User: The target is 7,8-dihydroneopterin aldolase from Hyphomicrobiales, an enzyme of folate biosynthesis. What is the site like, and how does this 82-residue minibinder sit on it?

Target sequence: MKGVIDIVGLVLFAKHGVLDEEARIGQRFILDIKLEADVTEAVKHDRLADTVDYGEVVAVTESIFRGKRFYLIEAAAAHVASGILAHFPAVTNVRVTVKKPSAPISAVFDYVATTVERRRDG

Starting binder sequence: LIEKIRSIDFSDESSLSDEEIEEFLKVFRENKFELIKFLARFKDFVDDGGKLSNNSIEFLFILKRNFPNFVSDEFFYYILSN

Predicted starting complex, target first:
Amino acid sequence: MKGVIDIVGLVLFAKHGVLDEEARIGQRFILDIKLEADVTEAVKHDRLADTVDYGEVVAVTESIFRGKRFYLIEAAAAHVASGILAHFPAVTNVRVTVKKPSAPISAVFDYVATTVERRRDG
Amino acid sequence: LIEKIRSIDFSDESSLSDEEIEEFLKVFRENKFELIKFLARFKDFVDDGGKLSNNSIEFLFILKRNFPNFVSDEFFYYILSN
């Protein structure tokens, strides 16, 4: 049985961006993460050990997202996607959206964003 | 007007007029690079041990109201607690 686990609106403070000022003062980013995994045993036995623990996904995501500065939010999103696949073998597909509401662009918007999707070689 | 923005002394007790504030807000609205550079100067001033005037603190509140995505709570708290 394929299951989807969503983490929506995860707020992380980080220093991604091309500007030196972005590296110095940082900003909030908002992440949406969609995972696909086999949840057959979790549904059958109602055990946390049989599923992808979304609490662990949040902790791993924060560590990966903040552990390295990237110029491009696409690179940061890809880094998170790859790290999630590496840390959670049961995940078969991961989709990461990174929203940047404070992008230094002279326009009115809620945010700019990118979405990266990675499969475990299927 | 950009040079006036770049030369603001954050310890200066002189208040900006309402007209000057609106001119600066217009510049920041039209040029987010100037806004983010200006915010970085706030951080640099405080990190160097500078004490913000009340008028500079008031202007930071105005910036937070007008650019809520750029003046984060984390940034605002950091500036005011140092």

Expert: The target offers a helix bearing E21, E22, R24 and I25, with L19 just before it, strand residues F13 and R28, and a loop from P101 to V108. The binder lays helix 3 against the target helix and points helix 5 toward the strands and target I25. Binder E30, K32, N69 and F70 meet the long loop. Every structure and binding effect described here is computed rather than measured.

User: What happens with N69T and E74Y in the binder?

Expert: Predicted affinity falls sharply. In the starting design, loop residue N69 touches target P101 and has a backbone hydrogen bond to S102, while E74 in helix 5 lies against target F13 and forms a salt bridge with R28. The variant cannot be placed reliably, so its contacts are unknown and neither replacement can be singled out. The starting design remains the current lead.

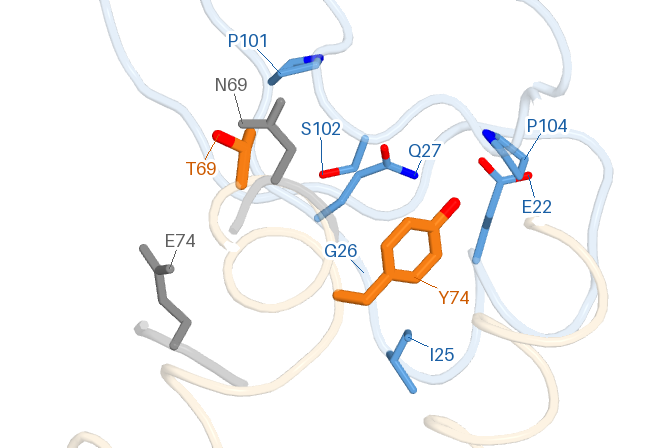
N69T and E74Y laid onto the earlier design's pose, with old side chains gray, new ones orange, and target residues including I25, Q27, P101 and S102 blue. Throughout, dashed lines are the polar contacts of just the one model drawn; the text goes by what most predictions agree on, which may be fewer bonds.

User: And S72A?

Expert: This variant is more likely to bind, by the model, and becomes the current lead. The loop serine only grazes target F13, whereas alanine nestles against both F13 and R28. Binder E74 stops leaning on target R28 but keeps the salt bridge. A methyl group probably suits the aromatic ring and the arginine's hydrocarbon stem better than a hydroxyl, which needs a polar partner.

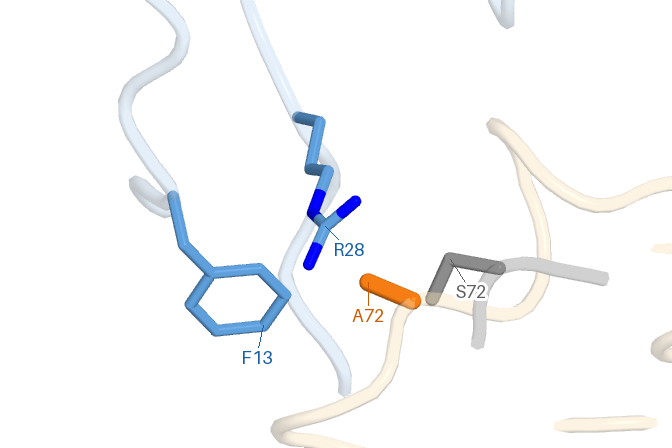
S72A beside target F13 and R28.

User: What about F38L with K43Y, both in helix 3?

Expert: Predicted affinity is about level, so neither is kept. Position 38 has no lasting target contact with either side chain. Tyrosine at 43 rests on target R24 and I25 as lysine does, suggesting that the positive charge is dispensable there. Binder K37 also loses touch with target E21.

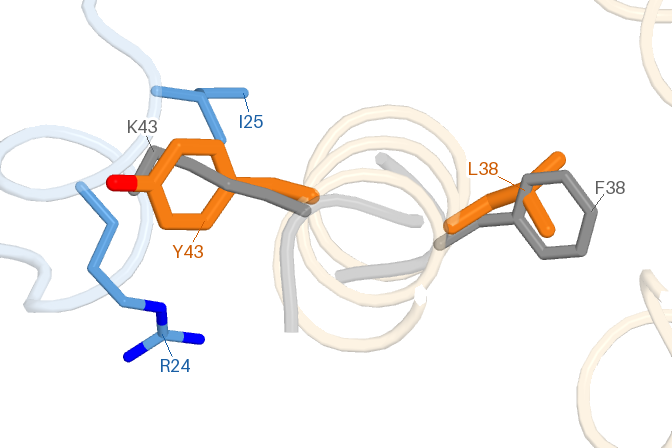
F38L and K43Y with target R24 and I25.

User: How does I36M with E74R fare?

Expert: The pair is predicted to impair binding severely and is dropped. In the current lead, I36 in helix 3 sits against target E21, E22 and I25, and E74 pairs with target R28. The variant has no trustworthy placement. Arginine at 74 might repel target R28, and methionine might fit the helix less well, but their effects cannot be separated.

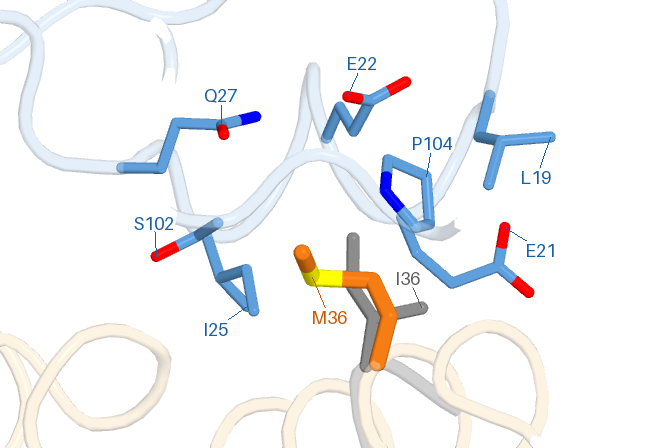
I36M among target residues including L19, E21, E22 and I25.

User: What does F75K do?

Expert: Predicted affinity falls, and F75 stays. Its ring extends from helix 5 onto target I25, a nonpolar pairing. With lysine, no dependable bound arrangement emerges, plausibly because a charged side chain is a poor cover for isoleucine.

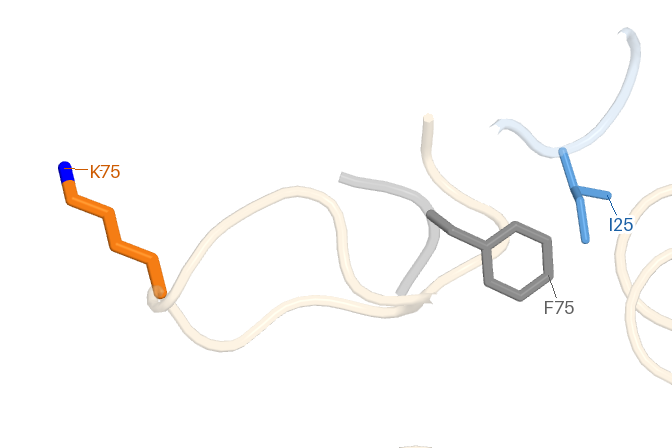
F75K laid onto the earlier design's pose, beside target I25.

User: And R29V together with A72N?

Expert: The variant is far less likely to bind, by the model, and is set aside. R29 in helix 2 has no consistent target partner, while A72 fits against target F13 and R28. Crowding by the larger, polar asparagine is a reasonable guess, but the variant's placement is uncertain, and valine could also disturb its own helix.

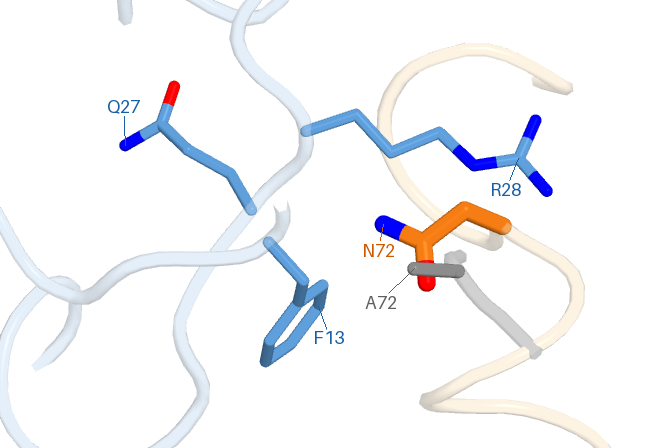
A72N near target F13, Q27 and R28.

User: What comes of A40E with A72Y?

Expert: Predicted affinity falls steeply, so both alanines remain. A40 in helix 3 touches target E21, where a glutamate would bring like charges together. Tyrosine at 72 would need much more room beside target F13 and R28. Either could explain the loss, though there is no reliable complex to show it.

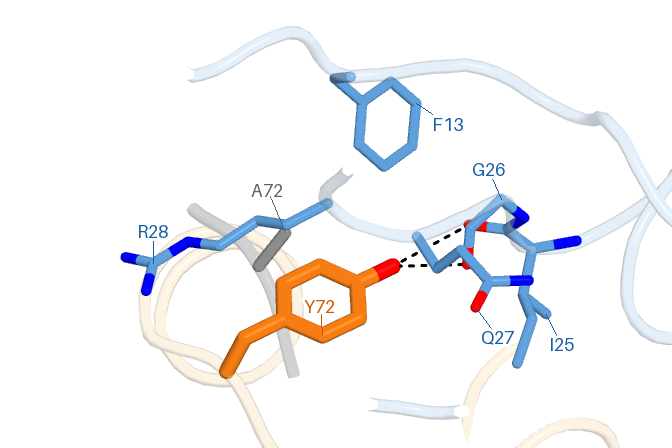
A72Y with target F13, I25, G26, Q27 and R28.

User: How about F33L?

Expert: The model finds binding about as likely as before, and the current lead keeps F33. This helix 3 ring rests on target L19, while leucine only brushes L19 and P104. Close contact from a full ring here therefore seems to contribute little.

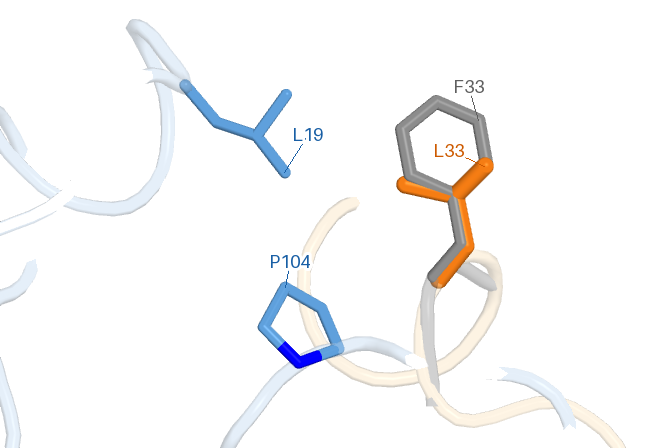
F33L beside target L19 and P104.

User: What about L39V and A72L?

Expert: Together they are predicted to impair binding greatly, and neither is carried forward. L39 in helix 3 reaches target I25, and A72 adjoins target F13 and R28; the variant finds no convincing position. Valine shortens the reach at 39 and leucine adds bulk at 72. Larger residues at 72 repeatedly accompany large losses, suggesting tight space, but each comes with another replacement.

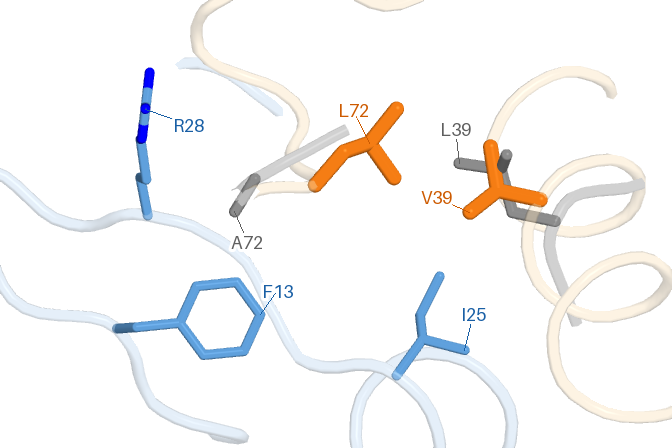
L39V and A72L with target F13, I25 and R28.

User: What happens with K43L and F70A?

Expert: Predicted affinity rises greatly, making this the current lead, with S72A retained. Leucine at 43 keeps the contact with target R24 but not I25. In the binder's loop, alanine at 70 gives up the phenylalanine's packing against target S102 while preserving the backbone hydrogen bond to it.

Elsewhere, binder E30 gains a main-chain hydrogen bond with target A107 and contact with V108, and binder N31 meets target S106. The hydrogen bond from binder N69 to target S102 disappears, as does the salt bridge from binder E74 to target R28. Removing the ring may let the target loop settle differently against the binder, but the gain belongs to the pair.

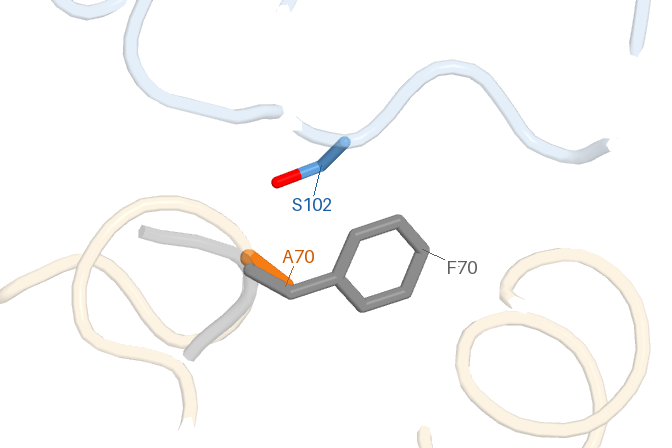
F70A beside target S102.

User: And L80I?

Expert: Predicted affinity hardly moves, so L80 stays. Neither isomer makes sustained contact with the target from this part of helix 5, which fits the lack of effect.

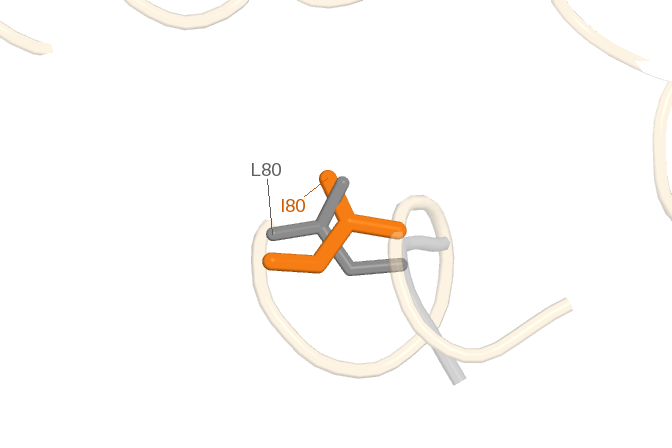
L80I, with no target residue near enough to draw.

User: What does F24Y do?

Expert: Binding is predicted to be essentially unchanged, and the replacement is not adopted. With or without the added hydroxyl, this helix 2 ring has no regular partner on the target.

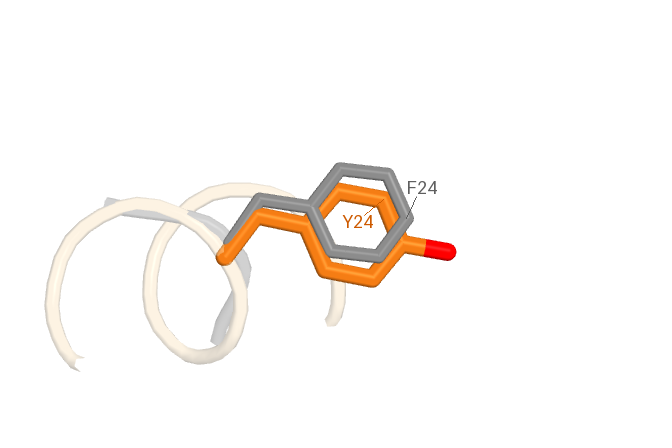
F24Y, with no target residue within drawing range.

User: How does F75Q fare?

Expert: By the model, this variant is much less likely to bind, and the current lead stands. Glutamine still touches target I25 and also reaches F13. Touching is evidently not enough: a polar amide probably substitutes poorly for a broad nonpolar ring, in keeping with the loss from lysine at this position.

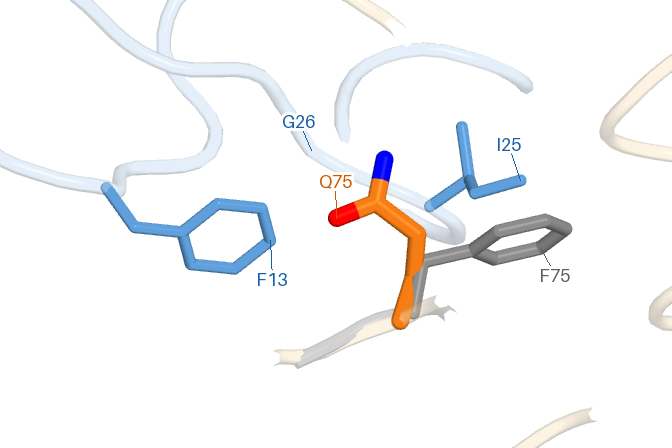
F75Q with target F13, I25 and G26.

User: What about K32R?

Expert: It is predicted to impair binding, so lysine remains at the start of helix 3. Both residues touch target P104 and share a main-chain hydrogen bond with I105, but arginine loses the contact with target S102. Binder N31 gains a hydrogen bond to target S106, without making up the difference. Since the charge is the same, the slimmer lysine may simply fit this loop better.

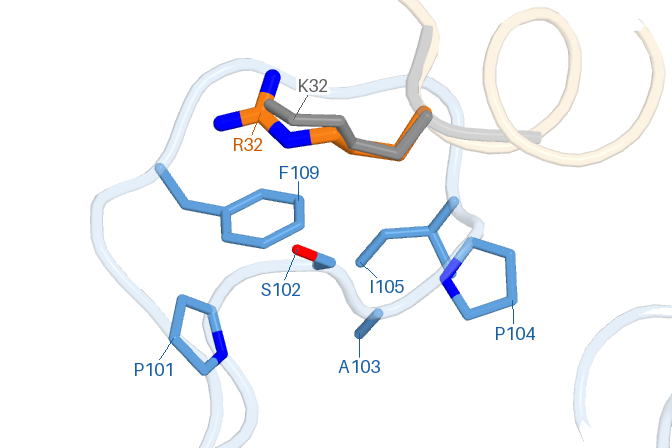
K32R alongside target P101 to I105 and F109.

User: And N66Y with D73H?

Expert: Predicted affinity falls a long way, and both are discarded. Position 66 in helix 4 has no persistent target contact before or after. D73 in helix 5 forms a salt bridge with target R28, which histidine scarcely reaches, and binder K37 loses contact with target E21. The missing charge pair is the likeliest cause, although an indirect effect of N66Y is possible.

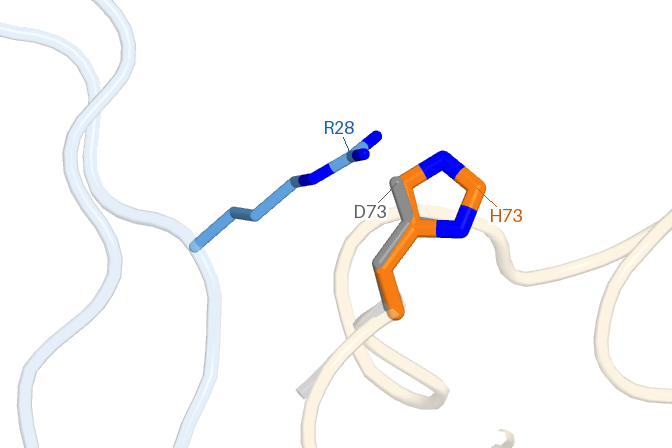
D73H beside target R28.

User: What does P68R do?

Expert: The model makes this variant less likely to bind, so P68 stays. The loop proline only skims target R28, whereas arginine puts a positive charge close to it. Contacts between binder K32 and target S102, and between binder A40 and target E21, also vanish. Repulsion, perhaps with a loss of proline's stiffness, may shift the binder.

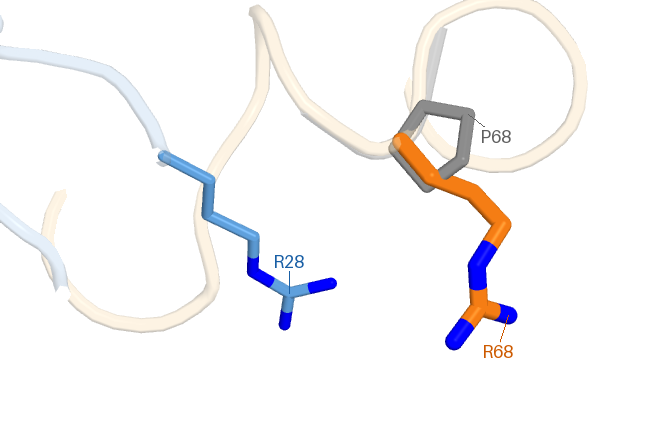
P68R beside target R28.

User: Which design comes out best overall?

Expert: The one carrying K43L, F70A and S72A, whose predicted affinity is far above that of the start and whose interface is modelled with confidence.

Final binder sequence: LIEKIRSIDFSDESSLSDEEIEEFLKVFRENKFELIKFLARFLDFVDDGGKLSNNSIEFLFILKRNFPNAVADEFFYYILSN

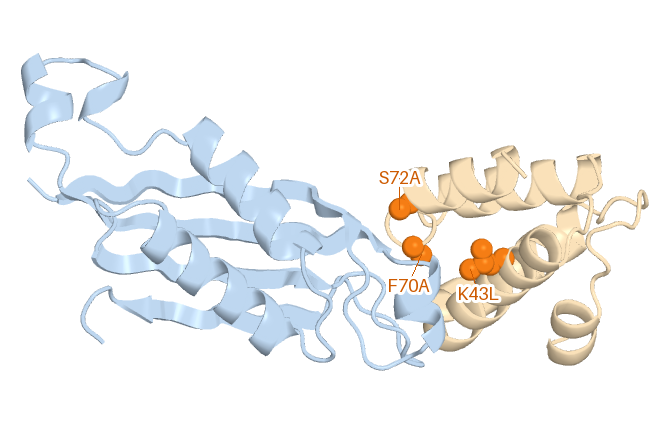
The whole final complex, with the target pale blue, the binder pale orange, and the side chains from K43L, F70A and S72A as orange spheres.

User: What does this target want from a binder?

Expert: The predictions favor nonpolar side chains along the target helix: binder F75 and L39 on target I25, binder I36 against target E21 and E22, and binder L43 on target R24. The evidence is most direct for F75. Salt bridges flank this patch, from binder K37 to target E21, binder D44 to target R24, and binder D73 to target R28.

They also favor small residues in the binder's loop, with alanine at 72 against target F13 and alanine at 70 when paired with leucine at 43. The target's long loop is held through backbone hydrogen bonds with binder E30, K32 and A70, and lysine is preferred to arginine at 32.

They disfavor lysine or glutamine at binder position 75 and arginine at 68. Paired replacements argue more tentatively against bulk at 72, an acid at 40, and giving up D73 or E74. The conservative replacements at 24, 33 and 80 make little predicted difference.